User: The site I have in mind on this target is awkward. A small greasy patch of valine and methionine lies among glutamates, arginines and lysines, so a binder has to bury oily side chains and answer charges of both signs within a few steps. The target is the ArnR1-like winged helix-turn-helix domain-containing protein from Candidatus Bathyarchaeota archaeon, and the binder is a nanobody.
Target sequence: MMSPRRSQLEIRLNILSAVRDGVDKPTRIMYAANMSWKPVQRILSHLVEQGLLEVRMNTESRQSKRLYVLTDKGANVIDYFEKAKEILSLEEVYAGD
Starting nanobody: QVQLQESGGGLVQAGGSLRLSCAASGTISGRNVMGWYRQAPGKEREFVATITSLGYTNYADSVKGRFTISRDNAKNTVYLQMNSLKPEDTAVYYCAVIPLNADSGVDVYFYWGQGTQVTVSS

Predicted complex (target, then binder):
């Protein structure tokens, strides 16, 4: 049995924050998240479906056809979590099961 | 593969309205994003609007408040209601489907329709 190293919420917030910081290409998101593609793709598809990211056509490059862009909802989630951590001095996000 | 059939384009006077439709057929499974892009003569294809299967929408700033995207998941059809049309909205409008397939690695296709011409005269 494997112990979780990062919570599901922490992983998603890390990916959202990377996109906020300008990491928009799928391969670069994979590298920034330090994860293989299949788990990252599952998280990205979920974040897009829930409206926290959007996917757009890359019209400025011939290499990648897909970019991920942070939505206002995604930005608000990051801001809420960062403010809560600062005020409450939380080390990690609560896991609700 | 996925095939996209667009309809609803045409010639309209500024201030008018058009409703575009795009039906997707073929093997579209699971989660996807449907949307519209447009391309004016001499310009790159640009984002107009997208909608997720859960109904979350995103719009280009130039169309916010004037265009409304919607979808019928049972029919695999996406719609674009275009109100208060301006001459600068003149373009070929392309339907797009973006699979959110976890099995695809980094290789992700946008499926495109053939485009439908929208011409807004002043």
């Amino acid at each position: 049995m494997m112990s979780p190293r990062r919570s599901q919420l922490e992983i998603r917030l890390n990916i959202l924050s990377a996109v906020r910081d300008g990491v928009d290409k799928p391969t670069r998101i994979m590298y920034a998240a330090n994860m293989s593609w299949k788990p990252v793709q599952r998280i990205l598809s979920h974040l897009v479906e829930q409206g926290l990211l959007e996917v757009r056509m890359n019209t400025e490059s011939r290499q990648s056809k897909r970019l991920y862009v942070l939505t206002d909802k995604g930005a608000n989630v990051i801001d809420y979590f960062e403010k809560a951590k600062e005020i409450l001095s939380l080390e990690e996000v609560y896991a609700g099961d | 593969q996925v095939q996209l059939q667009e309809s609803g384009g045409g010639l309209v006077q500024a201030g008018g309205s058009l409703r575009l439709s795009c039906a997707a057929s073929g093997t579209i499974s699971g989660r996807n994003v449907m949307g519209w892009y447009r391309q004016a003569p001499g310009k790159e294809r640009e984002f107009v609007a997208t909608i997720t299967s859960l109904g979350y929408t995103n719009y280009a700033d130039s169309v916010k408040g004037r265009f409304t995207i919607s979808r019928d998941n049972a029919k695999n059809t996406v719609y674009l209601q275009m109100n208060s049309l301006k001459p600068e909205d003149t373009a070929v409008y392309y339907c797009a489907v973006i699979p959110l397939n976890a099995d695809s690695g980094v290789d992700v296709y946008f499926y495109w329709g053939q485009g439908t011409q929208v011409t807004v005269s002043s």
Can we go through edits one at a time, each against the best design so far?

Expert: Yes. I call that best design the reference, and it changes only when an edit improves on it. Everything said here about structure and binding comes from computational prediction, not from measurement. Residues are counted straight along each chain.

User: Start with CDR1. Val33 lies against the target's Val55. What does Val33Tyr do?

Expert: This edit is computed to be highly unfavorable, and the reference stays as it was. The model no longer settles on a dependable placement for Tyr33, so there are no new contacts to read. Tyrosine is much larger than valine and carries a polar hydroxyl, so it probably suits this small oily spot poorly.

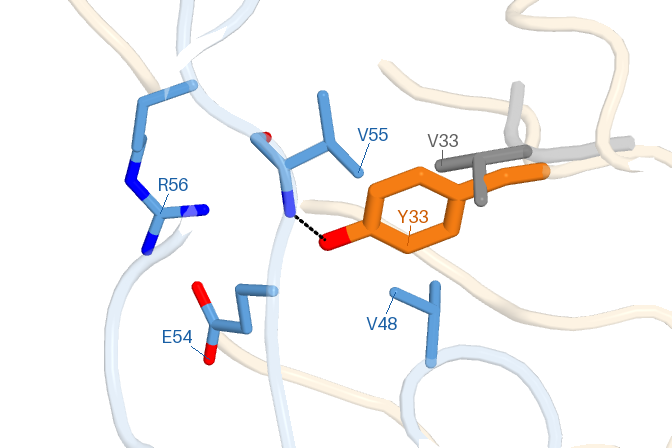
Val33Tyr near target residues Val48, Glu54, Val55 and Arg56, with the old side chain gray, the new one orange and the target blue. The close-ups each come from a single predicted structure, whose polar contacts are dashed; the text goes by what most predictions agree on, which may be fewer bonds.

User: Next, three edits together: Tyr56His+Leu100Phe+Phe110Ser. Tyr56, in CDR2, touches the target's Gln50, Gly51 and Lys73, with a hydrogen bond to the lysine. In CDR3, Leu100 sits on Ser45 and Val48, and Phe110 covers Arg56, Met57 and Arg66.

Expert: Taken together, they are expected neither to help nor to hurt, so the reference stands. His56 keeps Gln50 and Gly51 and bonds to the backbone of Glu49, but loses Lys73. Phe100 holds Ser45 and Val48 and adds Glu49, while Ser110 keeps only Met57. Gains and losses may simply offset each other, and the set cannot say which edit does what.

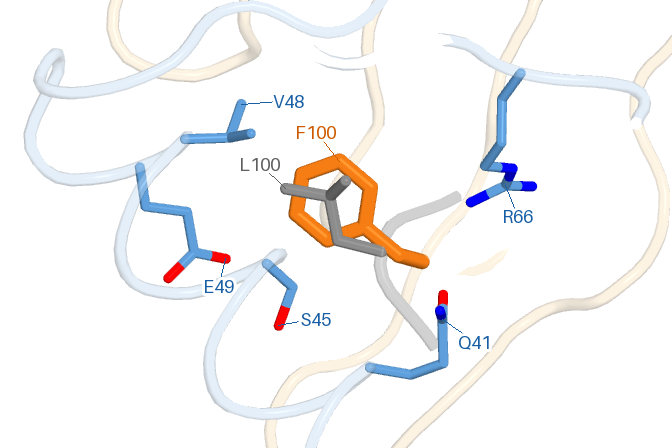
Leu100Phe with target residues Gln41, Ser45, Val48, Glu49 and Arg66.

User: What about Ile98Pro? Ile98 is a CDR3 residue resting on the target's Val55.

Expert: It is expected to hurt, so isoleucine stays. The whole binder is placed differently, and Pro98 merely grazes the target's Val23. Proline is smaller and more rigid than isoleucine, and the likely cost is the oily contact with Val55.

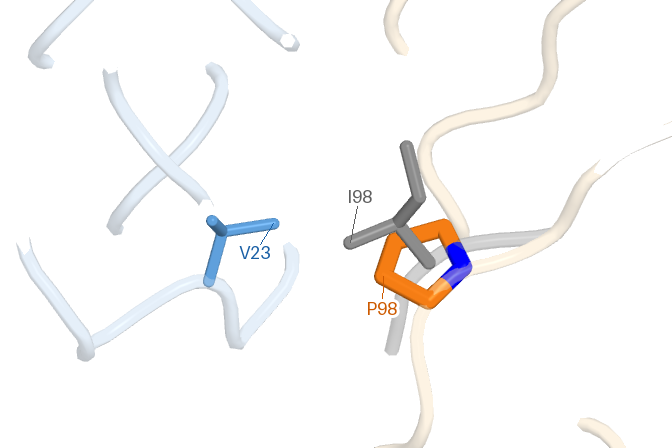
Ile98Pro near target residue Val23, with the old binder laid onto the new pose.

User: Now a CDR3 set, Asn101Leu+Ala102Val+Ser104Gly. The backbone of Asn101 hydrogen-bonds to the target's Gln41. Ala102 only brushes Lys38, Gln41 and Arg42, and Ser104 only brushes Trp37.

Expert: The combination is computed to be favorable, and all three edits enter the reference. Leu101 now lies against Gln41 and Ser45, the backbone of Val102 bonds to Gln41, and Gly104 still just brushes Trp37. The larger side chains may add some contact, but nothing here separates the three contributions.

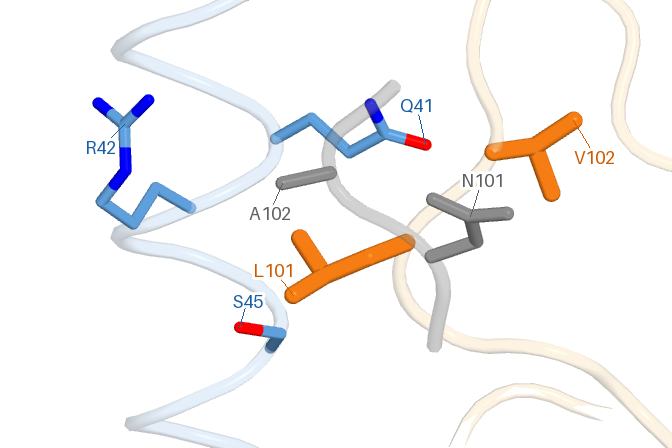
Asn101Leu and Ala102Val with target residues Gln41, Arg42 and Ser45.

User: Further along CDR3, Tyr109 skims the target's Ser64. Try Tyr109Gln.

Expert: No real change is predicted, and the tyrosine is kept. Gln109 has no lasting contact with the target. The tyrosine had little contact to lose, which probably explains the flat result.

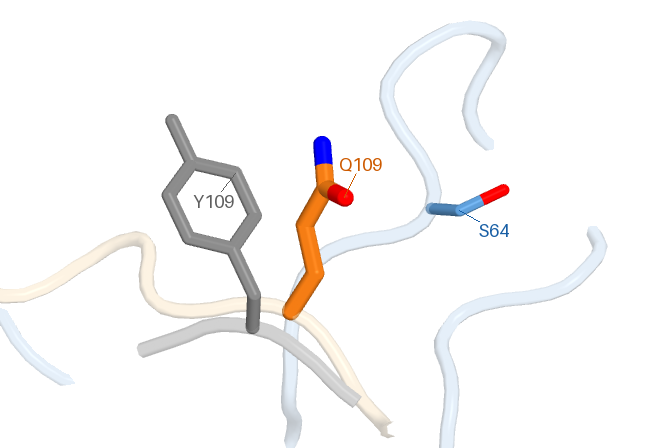
Tyr109Gln near target residue Ser64.

User: And Gly105Met? That CDR3 glycine offers a backbone hydrogen bond to the target's Trp37.

Expert: Here too, binding is expected to stay about level, and the reference keeps glycine. Met105 gives up the backbone bond but lays its side chain against Trp37. Elsewhere, the backbone of Ser53 bonds to the target's Glu49, and Leu100 reaches that same glutamate. An oily contact in place of a hydrogen bond looks like an even trade.

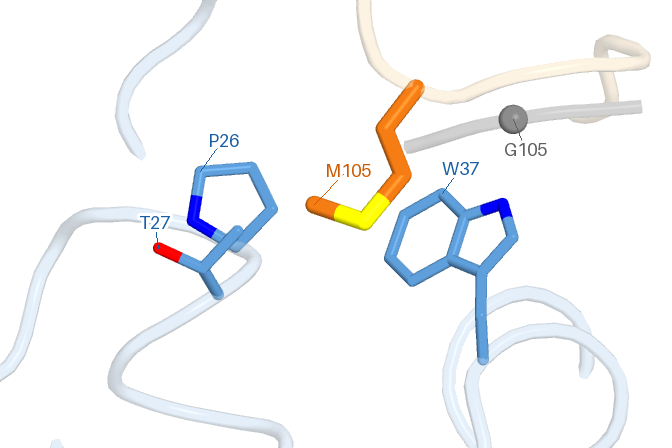
Gly105Met with target residues Pro26, Thr27 and Trp37.

User: Back to Phe110, near the end of CDR3, against the target's Arg56, Met57 and Arg66. What if it becomes an acid, Phe110Glu?

Expert: That edit is expected to help, and it joins the reference. Glu110 keeps Met57 and Arg66 and forms a salt bridge with the arginine. The pose shifts: Tyr37 and Arg45 of the binder pick up the target's Thr59, while Arg45 leaves Met57, and Thr52 and Ser53 let go of Glu49. The plain inference is charge, a negative side chain facing a positive one.

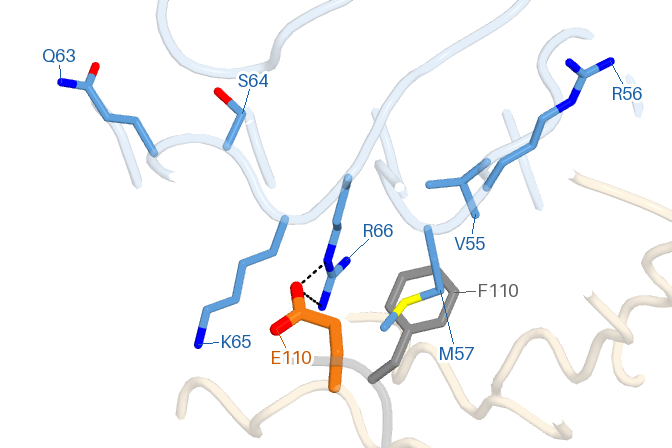
Phe110Glu among target residues Val55, Arg56, Met57, Gln63, Ser64, Lys65 and Arg66.

User: Could an acid work at Leu100 as well? It still sits on Ser45 and Val48 of the target. The edit is Leu100Asp.

Expert: Leu100Asp is computed to be strongly unfavorable, so leucine remains. Asp100 hydrogen-bonds to Ser45 but no longer covers Val48, and the binder's Arg31 loses its salt bridge with the target's Glu49. Ser53 does gain a bond to Glu49, and Leu101 reaches Arg66. A charged side chain is probably a poor replacement for an oily one beside a valine.

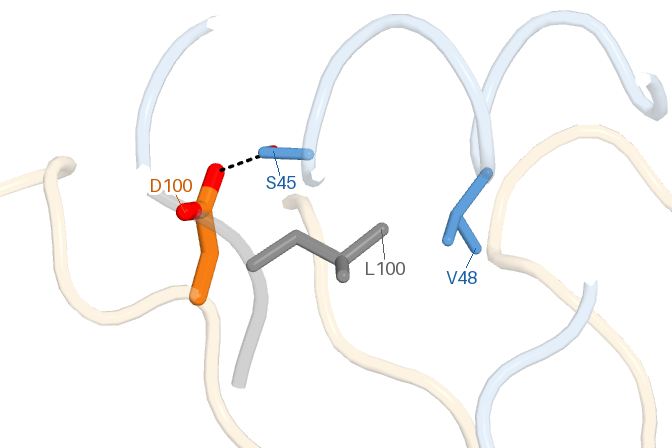
Leu100Asp with target residues Ser45 and Val48.

User: Another CDR3 set: Ile98Phe+Asp103Tyr+Glu110Lys. In the reference, Ile98 spans the target's Val55, Arg56, Met57 and Arg66, Asp103 has no lasting contact, and Glu110 holds Met57 and Arg66.

Expert: The three together are expected to hurt badly, and none is kept. The model cannot place the new side chains reliably, so the contacts explain little. Lys110 would put a positive charge where the salt bridge to Arg66 was, a plausible part of the problem, but the blame cannot be divided among the edits.

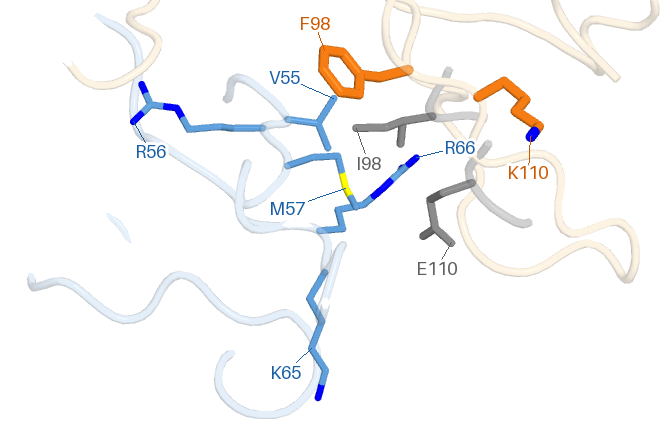
Ile98Phe and Glu110Lys with target residues Val55, Arg56, Met57, Lys65 and Arg66.

User: Then a gentler change at the same place, Glu110Asp, which keeps the charge on a shorter side chain. Glu110 touches the target's Met57 and pairs with Arg66.

Expert: Predicted binding is essentially unchanged, and glutamate stays. Asp110 keeps both contacts and the salt bridge, and Val102 gains a touch on the target's Glu49. Either acid seems able to answer the arginine's charge.

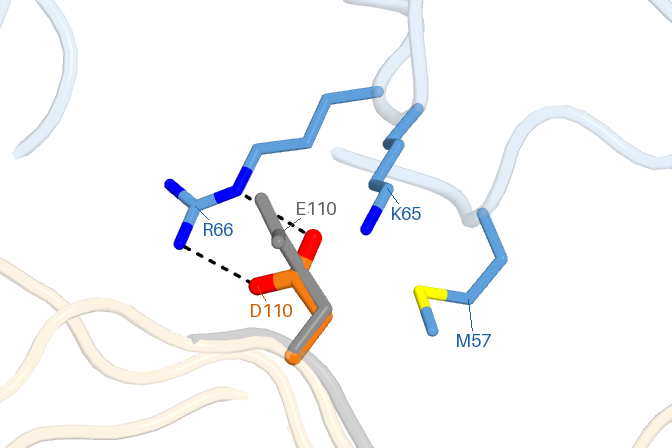
Glu110Asp with target residues Met57, Lys65 and Arg66.

User: Leu100 again, on the target's Ser45 and Val48, this time made large and aromatic: Leu100Trp.

Expert: A large loss is computed for this one; it is clearly unfavorable, and leucine holds its place. Yet Trp100 keeps Ser45 and Val48 and even adds Glu49, so the contacts do not account for the result. Tryptophan's bulk may be the difficulty, but that is only a guess.

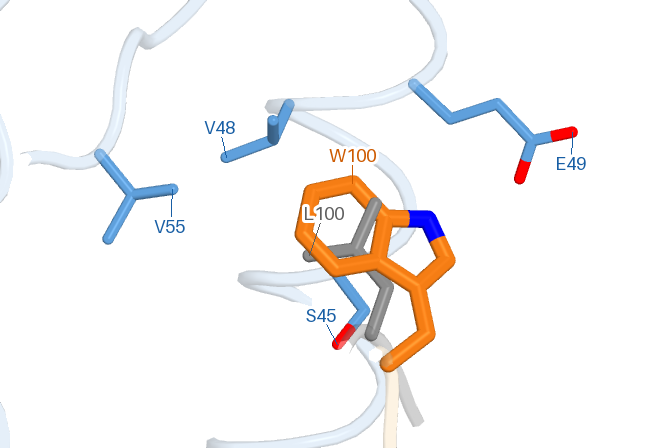
Leu100Trp with target residues Ser45, Val48, Glu49 and Val55.

User: In CDR2, Asn58 rests against the target's Glu54. Does Asn58Val do as well?

Expert: It is expected to hurt, and asparagine is retained. Val58 still lies against Glu54, so the difference is one of character rather than reach. A polar side chain probably suits a charged glutamate better than an oily one does.

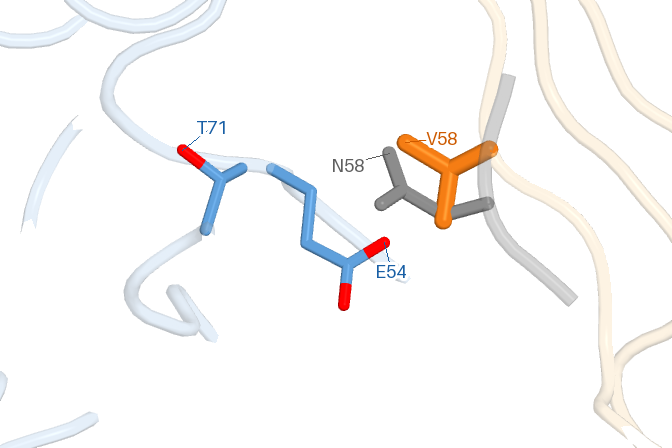
Asn58Val with target residues Glu54 and Thr71.

User: And Glu110Pro, at the position that touches the target's Met57 and pairs with Arg66?

Expert: Computed to be unfavorable, so the acid stays. Pro110 still meets Met57 but has no charge to offer Arg66. Asp107 of the binder forms a salt bridge with that arginine instead, and the backbone of Val108 bonds to it, apparently without making up the loss.

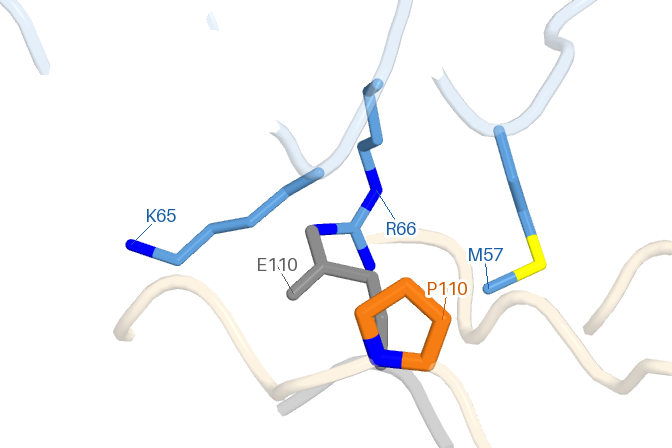
Glu110Pro with target residues Met57, Lys65 and Arg66.

User: Leu101 came in as part of a set. It now lies against the target's Arg42, and its backbone bonds to Ser45. What does Leu101Asn do, which restores the starting residue but leaves Val102 and Gly104 in place?

Expert: The return to asparagine is expected to help, and it is carried forward. Asn101 keeps the backbone bond to Ser45 and drops the side-chain contact with Arg42. An oily side chain beside a charged arginine may have been worth little. It also suggests that the earlier gain did not depend on Leu101, leaving Val102, Gly104 or both as its likelier source.

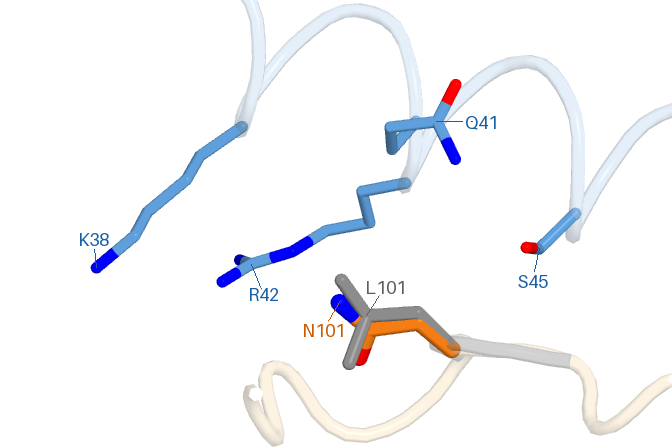
Leu101Asn with target residues Lys38, Gln41, Arg42 and Ser45.

User: Three conservative swaps next, Arg31Lys+Asn58Ile+Ile98Leu. Arg31, in CDR1, makes a salt bridge with the target's Glu49, Asn58 hydrogen-bonds to Glu54, and Ile98 covers Val55, Arg56, Met57 and Arg66.

Expert: Mild as they look, the trio is computed to be very unfavorable, and the reference is unchanged. Lys31 still touches Glu49 but without the salt bridge, Ile58 loses its hydrogen bond, and Leu98 keeps all four of its neighbors. Ala96 also leaves Met57, and Glu110 loses contact with Lys65 and Arg66. The weakened polar pairings probably matter, though the share of each edit is unknown.

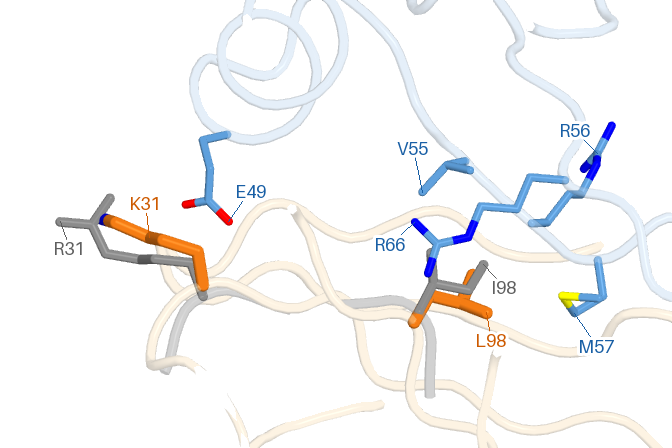
Arg31Lys and Ile98Leu with target residues Glu49, Val55, Arg56, Met57 and Arg66.

User: Ala96, at the start of CDR3, sits on the target's Met57. Would a big aromatic there, Ala96Trp, cover more?

Expert: The prediction runs the other way: the edit is expected to hurt, and alanine stays. Trp96 only skims Val55 and Met57, and Tyr37 and Arg45 lose their contacts with the target's Thr59, though Leu100 gains Glu49. The site probably has too little room for so large a side chain.

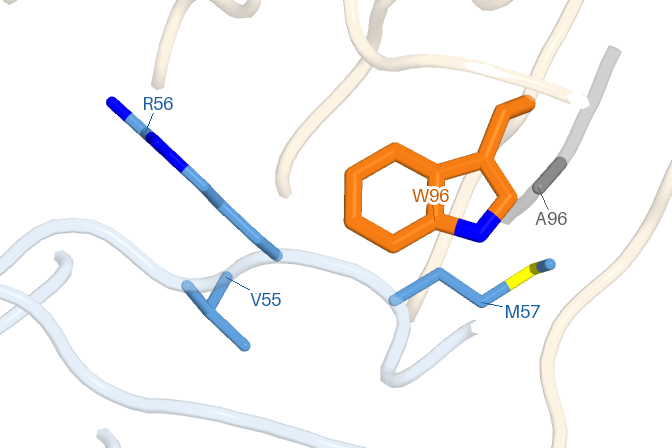
Ala96Trp with target residues Val55, Arg56 and Met57.

User: One more CDR3 set: Ile98Met+Gly104Leu+Glu110Pro. Ile98 covers the target's Val55, Arg56, Met57 and Arg66, Gly104 just brushes Arg42, and Glu110 touches Met57, Lys65 and Arg66, with its salt bridge to Arg66.

Expert: Together they are expected to hurt severely, and all three are dropped. Met98 loses Arg56, Leu104 gains Trp37, and Pro110 retains only Met57. The pose shifts as well: Tyr37 and Ala96 leave Met57, and the backbone bond from Asn101 to Ser45 goes, while Thr52 and Leu54 gain Glu49. Losing the acid's charge is a likely contributor, since Glu110Pro is also unfavorable alone, but the rest cannot be apportioned.

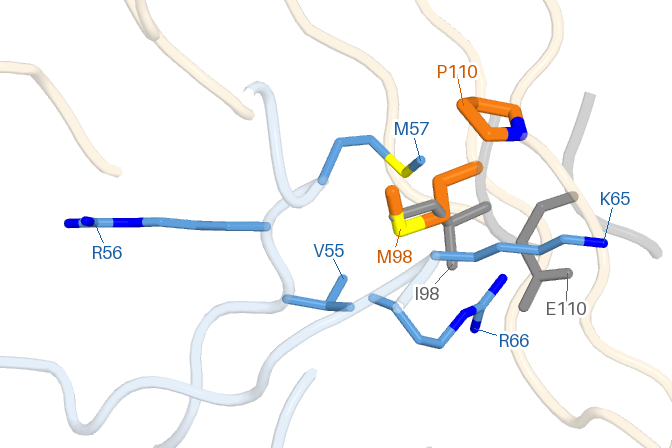
Ile98Met and Glu110Pro with target residues Val55, Arg56, Met57, Lys65 and Arg66.

User: Tyr56 in CDR2 touches the target's Gln50 and Gly51 and hydrogen-bonds to Lys73. Try Tyr56Asp.

Expert: Little difference is predicted either way, so the tyrosine is left alone. Asp56 merely skims Gly51, and the bond to Lys73 is gone. Those contacts apparently contribute little to the predicted binding.

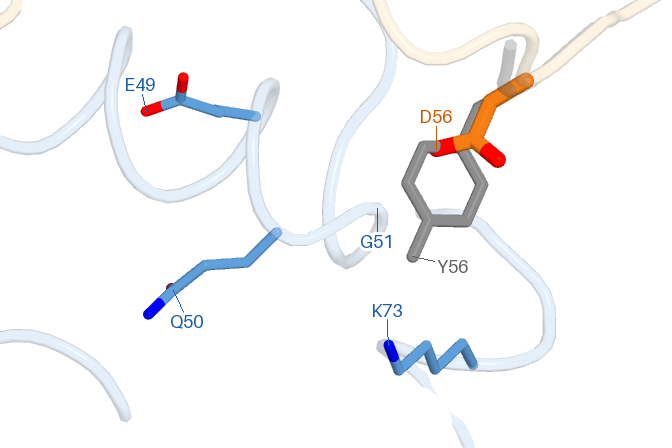
Tyr56Asp with target residues Glu49, Gln50, Gly51 and Lys73.

User: And Pro99Trp? In CDR3, the backbone of Pro99 hydrogen-bonds to the target's Arg66.

Expert: That edit is computed to be unfavorable, and proline stays. Trp99 finds no lasting contact. The backbone bond from Asn101 to Ser45 disappears too, as do the contacts of Val102 with Ser45 and His46, while Val108 gains Arg66. The bulky side chain probably disturbs this stretch of the loop.

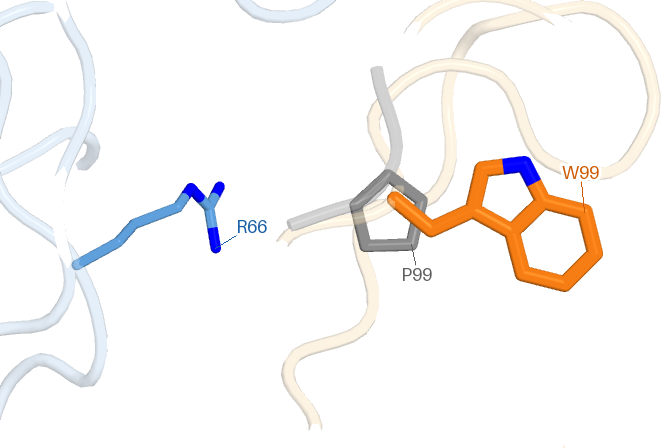
Pro99Trp near target residue Arg66.

User: Which design comes out best, and what does this target want from a binder?

Expert: The best is the reference as it now stands, which differs from the start by Ala102Val+Ser104Gly+Phe110Glu. Relative to the start, the combined change is computed to be highly favorable.
Final nanobody: QVQLQESGGGLVQAGGSLRLSCAASGTISGRNVMGWYRQAPGKEREFVATITSLGYTNYADSVKGRFTISRDNAKNTVYLQMNSLKPEDTAVYYCAVIPLNVDGGVDVYEYWGQGTQVTVSS

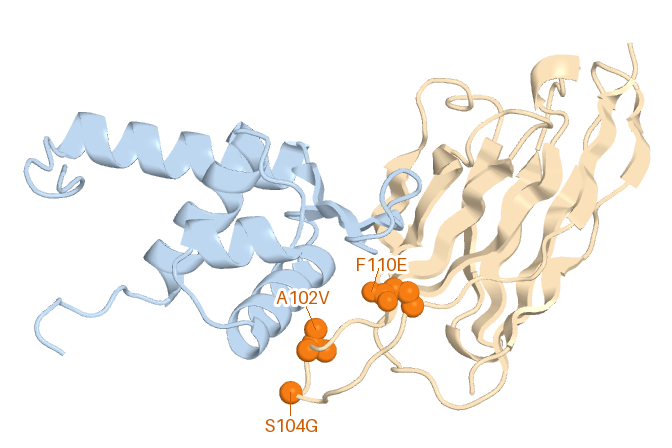
The whole final complex, with the target pale blue, the binder pale orange and the side chains that differ from the start shown as orange spheres.

For the oily patch, the predictions favor compact, greasy side chains: Val33 and Ile98 on the target's Val55, and Leu100 on Val48. Tyrosine at 33, proline at 98, and aspartate or tryptophan at 100 are each expected to hurt. Phenylalanine at 100 was level, but only in company, and the other swaps at 98 were tried only within sets. Ala96 is best kept small beside Met57.

For the charges, the predictions favor an acid at 110, either glutamate or aspartate, facing Arg66; avoid proline there, and be wary of lysine, which was seen only in a set. Keep Asn58 polar near Glu54. Arg31 pairs with Glu49 and is worth keeping, though lysine was never tested there alone. Pro99 should stay, and asparagine is favored over leucine at 101 in the later design. Val102 and Gly104 came in together, so their separate worth is open.

Positions 56, 105 and 109 look tolerant, so they are better places for other adjustments than for seeking tighter predicted binding.